# Side-chain changes in a minibinder against an HTH MarR-type domain-containing protein

Target sequence: MPIPERLGSHLKRAEQALNAAKQAALRPAHLTVSQYAALLYLSQNPGISAAALARACAVTPPTMNTVLKNLQENGLIERTPHEWHRNILETRLTEKGARVLADGDARAVRVERGLAAEFSDEERETLIALLGRCIGFLETARRDD

Starting binder sequence: SAFVEYAREVFYEKLYELRKNIKNVKDEKHLKEKMKEALEAGREEFKDQAQEYGDEEEVKKLLKKAKKVKDEMYDELYEEFLELLKKAQ

Predicted starting complex, target first:
């Protein structure tokens, strides 16, 4: 099967282009794409564990550990023991973290809005649905292997 | 390591859900079954993440470490859960 006919080639190139555009947009906010994603998910899920955050951000545990360590060292998050068991850490944004996220999110949302504007509402809904079908098939194929 | 810490957190999350629902546990036999089910669910979730990370040999090593963590946590927390069950009855 020739490369231009392979769905995987298009998906990979699209993801790489999106990541590069977001990384450039986030540079003035001094955030990587992974740091931004972590802050965004934390803002919507206060107290989430590092494990749950890694799953939500689709990054490996070593990558998430590095991201969280950096965010904590910069005062953007705080990690406190869970009420039941001290070996579980809950992670929350600090006030500074919320302000840095607001700036970064404004920049990242401009990229998303620009991308969305390339499509009609119907085209956007169709594309989202088709990407969902790709993900569903690939996740099933991995587990059946 | 980061994967060992991840495994520990996943197992605690599953056991925390059981802890919150301890009133649904009938007796000590049922408790043992529920704890093992929760930890196996955690192991499966850890396996899914580990398989995305590396090759077969690395995954095998990570799964062995996760099994050790699983067995240690069962032993460490069993008596706490048994006491919780007794208080709920």
């Amino acid at each position: 099967m020739p490369i231009p006919e392979r769905l995987g080639s298009h998906l990979k190139r699209a993801e790489q282009a999106l990541n590069a555009a977001k990384q450039a947009a986030l540079r003035p906010a001094h955030l990587t794409v992974s740091q931004y994603a972590a802050l965004l998910y934390l803002s919507q899920n206060p107290g989430i564990s590092a494990a749950a955050l890694a799953r939500a951000c689709a990054v490996t545990p070593p990558t998430m550990n590095t991201v969280l360590k950096n965010l904590q060292e910069n005062g953007l998050i705080e990690r406190t023991p869970h009420e039941w068991h001290r070996n579980i850490l809950e992670t929350r944004l600090t006030e500074k973290g919320a302000r840095v996220l607001a700036d970064g999110d404004a920049r990242a949302v401009r990229v998303e809005r620009g991308l969305a504007a390339e499509f009609s509402d119907e085209e956007r809904e169709t594309l989202i649905a088709l990407l969902g079908r790709c993900i569903g098939f690939l996740e099933t194929a991995r587990r059946d292997d | 390591s980061a994967f060992v810490e991840y495994a520990r957190e996943v197992f605690y999350e599953k056991l925390y859900e059981l802890r919150k629902n301890i009133k649904n546990v009938k007796d000590e036999k049922h408790l043992k079954e529920k704890m093992k089910e929760a930890l196996e669910a955690g192991r499966e979730e850890f396996k899914d993440q580990a398989q995305e990370y590396g090759d077969e040999e690395e995954v095998k090593k990570l799964l062995k470490k996760a099994k050790k963590v699983k067995d240690e946590m069962y032993d460490e927390l069993y008596e706490e859960f048994l006491e919780l069950l007794k208080k709920a009855q």

The target is a helix-turn-helix (HTH) MarR-type domain-containing protein from Actinomycetes. The site spans a largely helical patch that includes Ser49, Ala50, Ala51, Arg55, Pro61 and Pro62, a loop carrying His82, Trp84, His85 and Ile88, and Arg142 near the C-terminus. The binder's first helix reaches both patch and loop, its second meets the patch and Arg142, and its third lies against the loop.

All structures and binding effects described here are predicted by computation rather than measured in a laboratory. Each variant is built on and compared with the best design so far, called the template, and every change is made in the binder.

1. A2F is predicted to diminish binding. Ala2, at the start of helix 1, rests against the target's Pro62. The much larger phenylalanine may be hard to accommodate there, but the variant cannot be placed reliably on the target, so a clash is only a conjecture. The starting design remains the template.

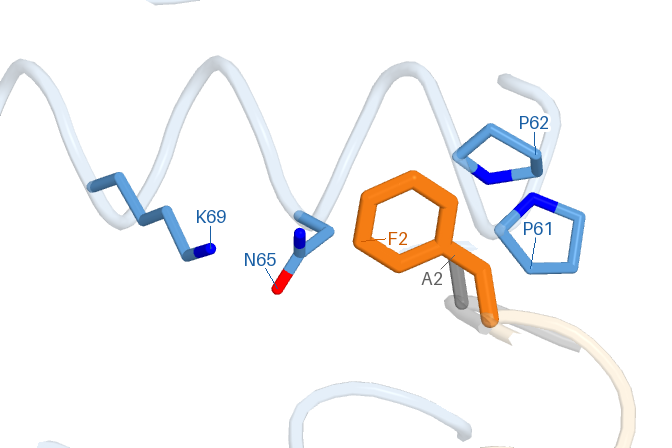
A2F, with the old side chain in gray, the new one in orange, and target residues Pro61, Pro62, Asn65 and Lys69 in blue. Dashes in these pictures mark polar contacts in a single prediction; the description keeps to bonds found in a majority of the models.

2. F3S+R19M+L77Y is expected to be a far weaker binder and is set aside. In the template, Phe3 covers the target's Pro61 and Pro62, while Arg19 in helix 1 and Leu77 in helix 3 meet its Trp84. Serine offers little of the nonpolar surface that suits prolines, but without a dependable model of the complex, no single change can be blamed.

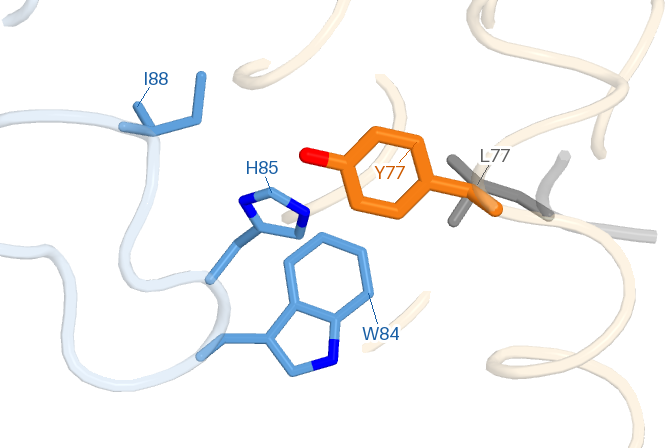
L77Y beside target residues Trp84, His85 and Ile88.

3. F3Y+Y12F+F81L is predicted to boost binding. Tyr3 still covers both target prolines, and Leu81 in helix 3 keeps the contact with target Trp84. Phe12 in helix 1 gives up the tyrosine's hydrogen bond to target Asn87 and lies among His82, Trp84, His85 and Ile88. Elsewhere in the binder, Arg8 reaches target Ile88, Met73 and Glu76 engage target His85, and Gln49 loses its hydrogen bond to the backbone of target Val59. A closer fit around the loop may explain the gain, which belongs to the three changes jointly. All three enter the template.

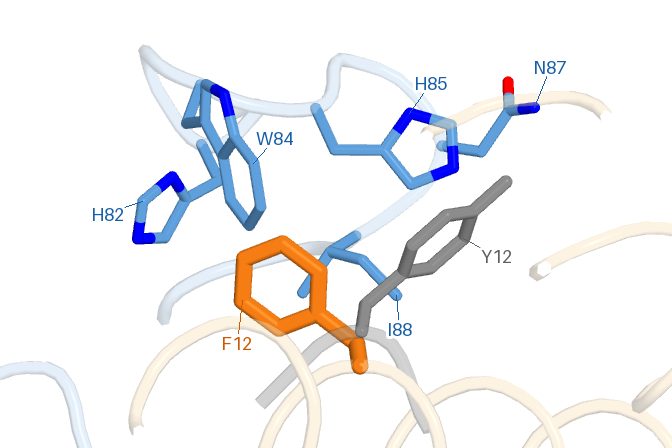
Y12F among target residues His82, Trp84, His85, Asn87 and Ile88.

4. Y3L+V10M+E76T is predicted to be harmful. Leu3 still meets the two target prolines, and Met10 in helix 1, like the valine before it, only grazes target Ala51 and Arg55. In helix 3, the shorter Thr76 loses the glutamate's hydrogen bond to target His85. Either that loss or the removal of the ring at position 3 could contribute, and the template stands.

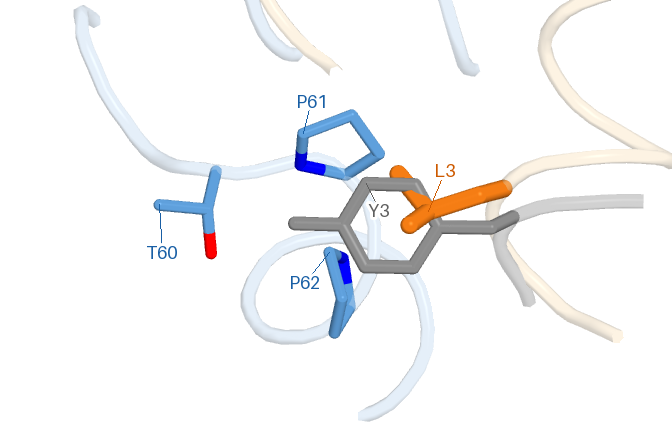
Y3L near target residues Thr60, Pro61 and Pro62.

5. With E9R, the design is expected to be a weaker binder. Glu9 in helix 1 hydrogen-bonds to the backbone of target Ala50 and Ala51, at the start of a helix, where exposed amide groups typically welcome a carboxylate. Arginine cannot accept such bonds and retains only contact with Ala50, which probably accounts for the decline. Glu9 stays.

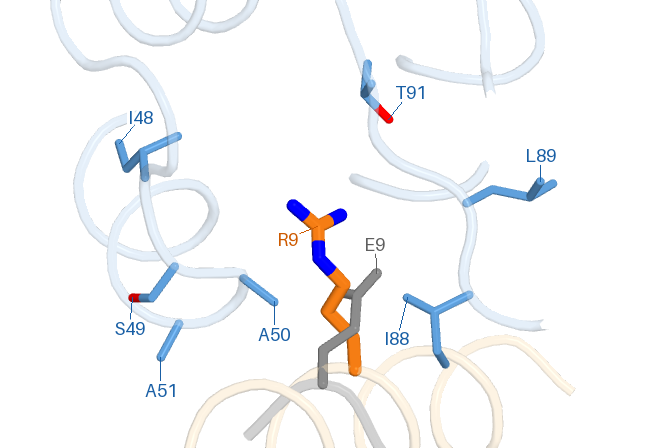
E9R with target residues including Ser49, Ala50, Ala51 and Ile88.

6. D48E is predicted to be harmless, though of no clear benefit. Asp48 in helix 2 forms a salt bridge with target Arg142, whereas the longer glutamate finds no lasting partner. The bridge therefore seems to contribute little, as is common for ion pairs open to water. The template keeps Asp48.

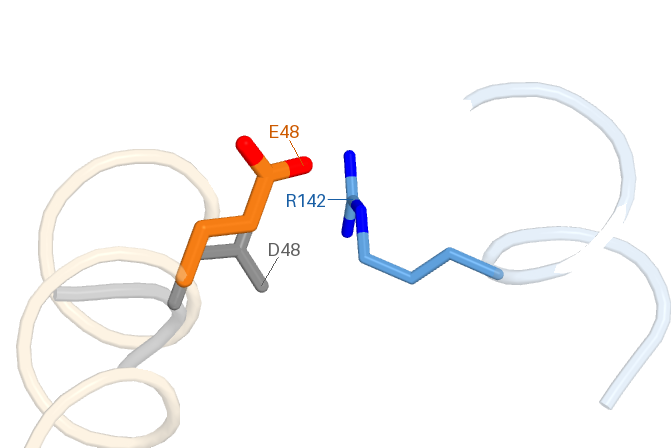
D48E and the target's Arg142.

7. Q49M is predicted to boost binding greatly. In the template, Gln49 in helix 2 only brushes target Arg55, Val59, Thr60 and Pro61, while methionine settles against Pro61. The likely advantage is that a polar amide with no hydrogen bond to the target gives way to a flexible, nonpolar chain suited to the proline ring. Met49 is carried forward.

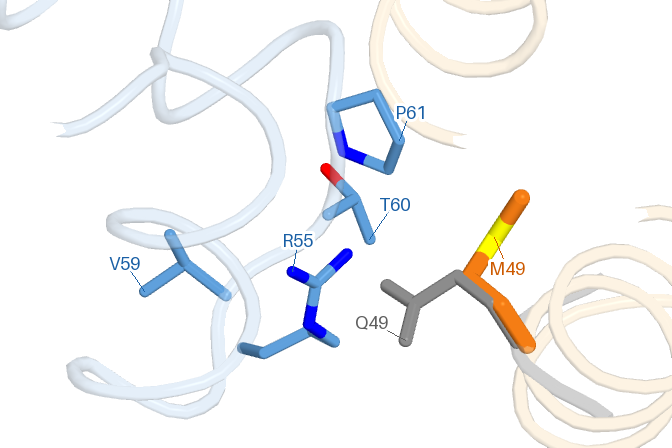
Q49M beside target residues Arg55, Val59, Thr60 and Pro61.

8. E52K is predicted to be helpful. Glu52 in helix 2 has no stable contact with the target, whereas lysine lies against target Arg142 despite their shared positive charge. The salt bridge from binder Asp48 to Arg142, missing from the preceding model, also returns. These gains may outweigh the repulsion, although the contacts do not fully explain the result. Lys52 joins the template.

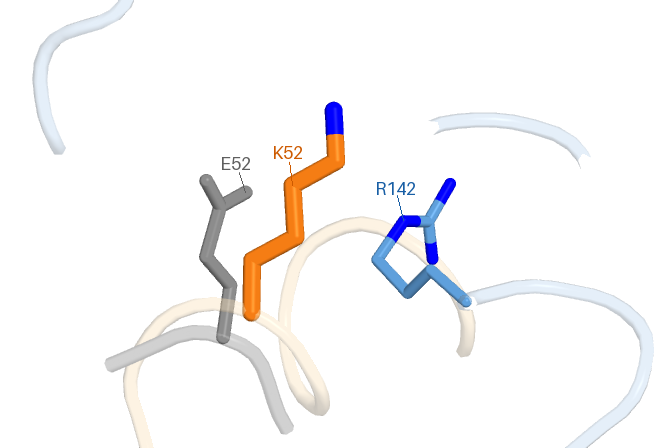
E52K and the target's Arg142.

9. Y6F+E13R+Y53R is predicted to diminish binding sharply. In helix 1, Phe6 touches a broader stretch of the target but lacks the hydroxyl with which Tyr6 bonds to target Arg55. Arg13 forfeits the glutamate's salt bridge to that arginine and its hydrogen bond to target Ser49. In helix 2, Arg53 loses the tyrosine's contacts with target Val59 and Thr60. Stripping Arg55 of its polar partners is a plausible cause, but the effects cannot be separated. None of the changes is kept.

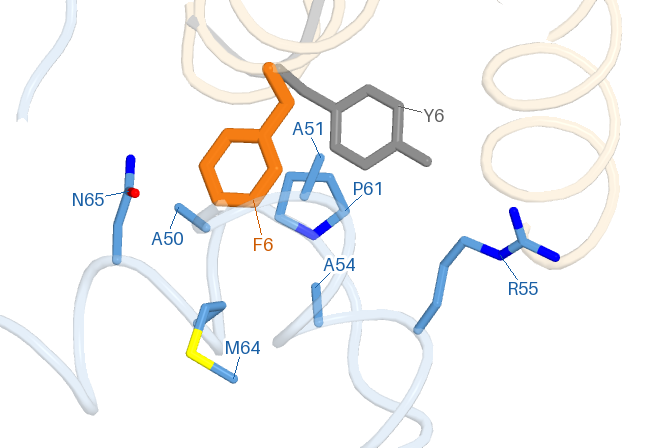
Y6F with target residues including Ala51, Arg55, Pro61 and Met64.

10. A2L is expected to give a weaker binder. Ala2 touches target Pro61 and Pro62, while leucine shifts to Pro62 and Asn65, and binder Tyr6 loses its hydrogen bond to target Arg55. Together with A2F, this suggests that extra bulk at the tip of helix 1 disturbs how the helix sits. Alanine is retained.

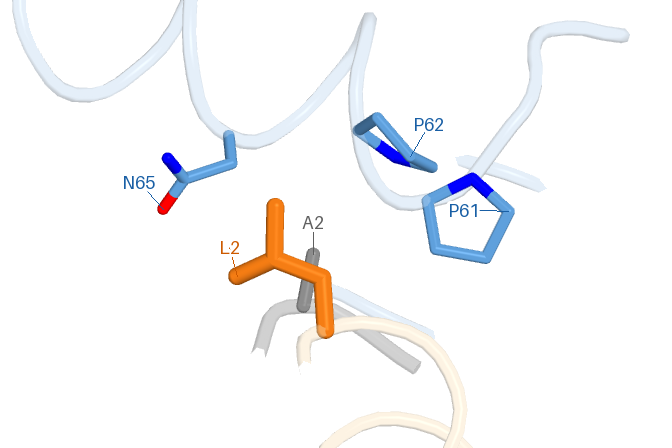
A2L near target residues Pro61, Pro62 and Asn65.

11. Y3L on its own is predicted to be harmful. Tyr3 spans target Pro61 and Pro62, but here leucine reaches only Pro61. Binder Ala2 also loses touch with Pro61, and binder Tyr53 with target Val59. Since variant 4 also declines with leucine touching both prolines, a flat aromatic face may matter more than contact alone. Tyr3 remains.

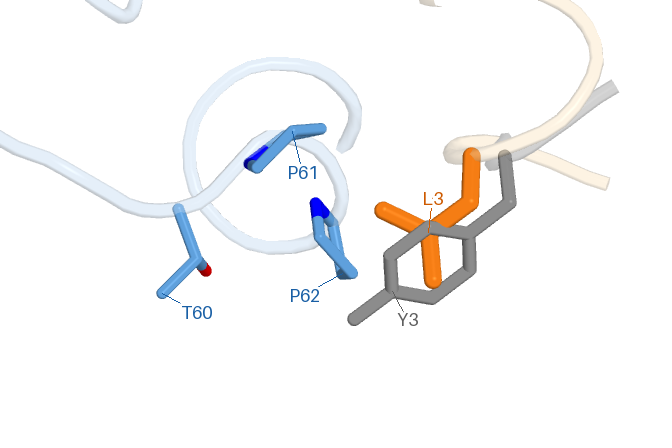
Y3L beside the target's Thr60, Pro61 and Pro62.

12. For Y6M, the prediction is greatly diminished binding. Tyr6 lies against target Ala51, Arg55 and Pro61 and hydrogen-bonds to the arginine. Methionine finds further nonpolar neighbors in target Ala50, Ala54 and Met64 but leaves Arg55 altogether. Hydrophobic contact alone apparently cannot replace the tyrosine's ring and hydroxyl, and the template is unchanged.

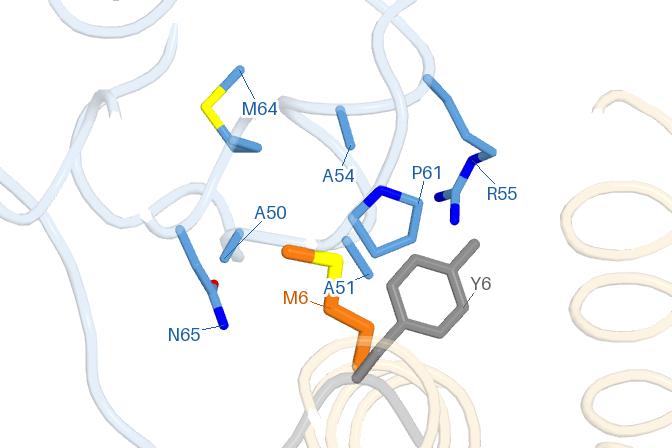
Y6M among target residues including Ala50, Ala51, Ala54, Arg55, Pro61 and Met64.

13. Y6E+E13L+L77R is predicted to be very harmful and is not adopted. It replaces Tyr6 and Glu13, both partners of target Arg55, and puts a charge where Leu77 meets the rings of target Trp84 and His85. Any of these could be costly, but the modelled arrangement is too uncertain to show what the new side chains do.

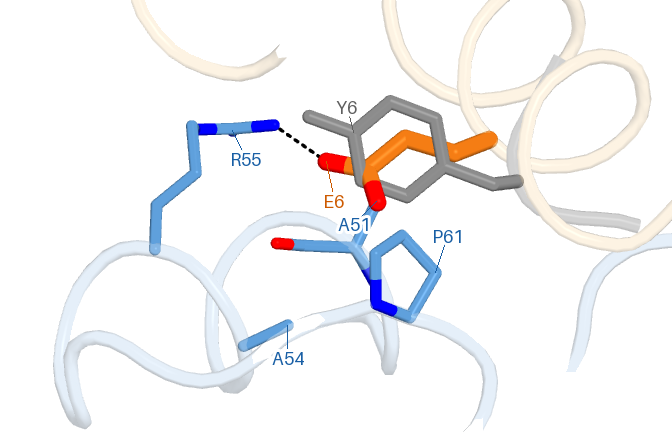
Y6E with target residues Ala51, Ala54, Arg55 and Pro61.

14. Y16L is expected to leave binding about the same. Tyr16, late in helix 1, touches target His82 and Trp84, and leucine keeps only Trp84. Binder Tyr53 and Glu80 also lose their packing against target Val59 and Trp84, respectively. A nonpolar contact with the tryptophan seems sufficient at position 16, but with no clear gain, Tyr16 stays.

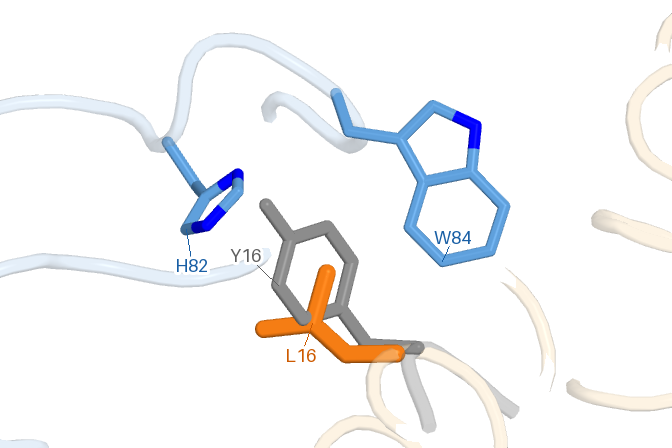
Y16L beside target residues His82 and Trp84.

15. F12H is predicted to diminish binding. Histidine keeps the phenylalanine's target neighbors, His82, Trp84, His85 and Ile88, and new contacts appear elsewhere, including a hydrogen bond from binder Glu5 to target Asn65. The contacts thus do not explain the decline, though a smaller, more polar ring may suit this cluster less well. Phe12 is kept.

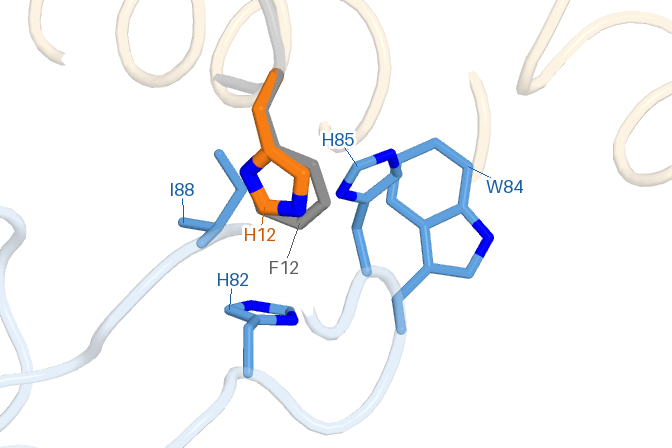
F12H among target residues His82, Trp84, His85 and Ile88.

16. The E13Q variant is expected to be a weaker binder. Glu13 hydrogen-bonds to target Ser49 and pairs with target Arg55, while glutamine holds neither. Because the two side chains are nearly the same size, the negative charge is probably what secures this position. The template retains Glu13.

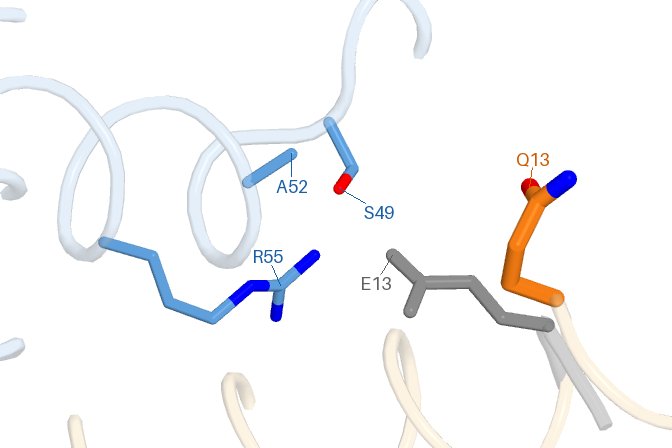
E13Q near target residues Ser49, Ala52 and Arg55.

17. R19K is predicted to be essentially neutral. Lysine rests against target Trp84 as arginine does, although binder Tyr53 loses contact with target Val59. Both side chains are long and positively charged, so either can plausibly lie along the indole ring. Arg19 is left in place.

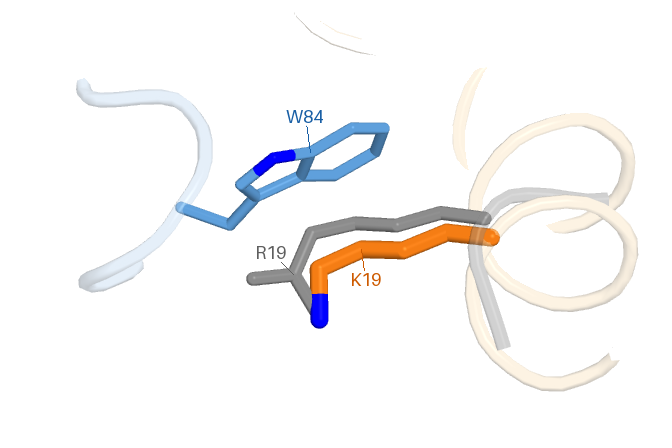
R19K beside the target's Trp84.

The best design overall is variant 8, which carries F3Y+Y12F+Q49M+E52K+F81L and is expected to be a far stronger binder than the starting design. Its interface is predicted with confidence.

Final binder sequence: SAYVEYAREVFFEKLYELRKNIKNVKDEKHLKEKMKEALEAGREEFKDMAQKYGDEEEVKKLLKKAKKVKDEMYDELYEELLELLKKAQ

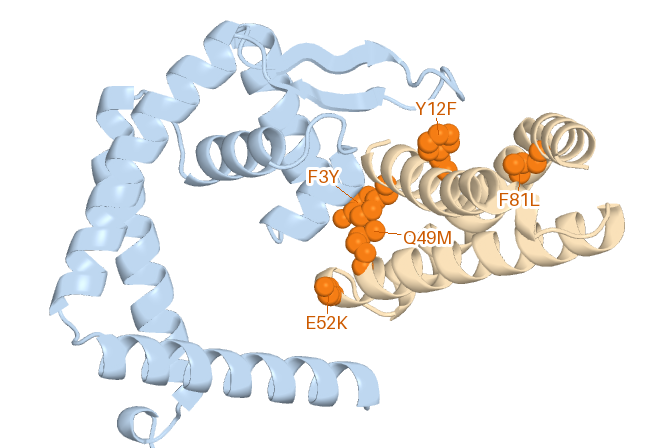
The final complex, with the target in pale blue, the binder in pale orange, and side chains that differ from the start as orange spheres.

Around the target's Pro61 and Pro62, the predictions favor a fitted, largely nonpolar surface on the binder: a small alanine at position 2, an aromatic ring at 3, and methionine at 49, the single change with the largest predicted benefit. Beside this surface they favor specific polar partners, with Glu9 meeting the backbone of target Ala50 and Ala51, Glu13 linking target Ser49 and Arg55, and Tyr6 both covering and hydrogen-bonding to Arg55.

At the target's Trp84 loop, the favored design has phenylalanine at binder position 12, accompanied by Glu76, Leu77 and Leu81, although these three are never varied alone. Binder position 16 tolerates leucine and position 19 lysine. Near target Arg142, lysine is preferred to glutamate at binder position 52, while either acidic residue serves at 48. The predictions argue against bulk at position 2, leucine at 3, replacing the tyrosine at 6, histidine at 12, and removing the negative charge at 9 or 13.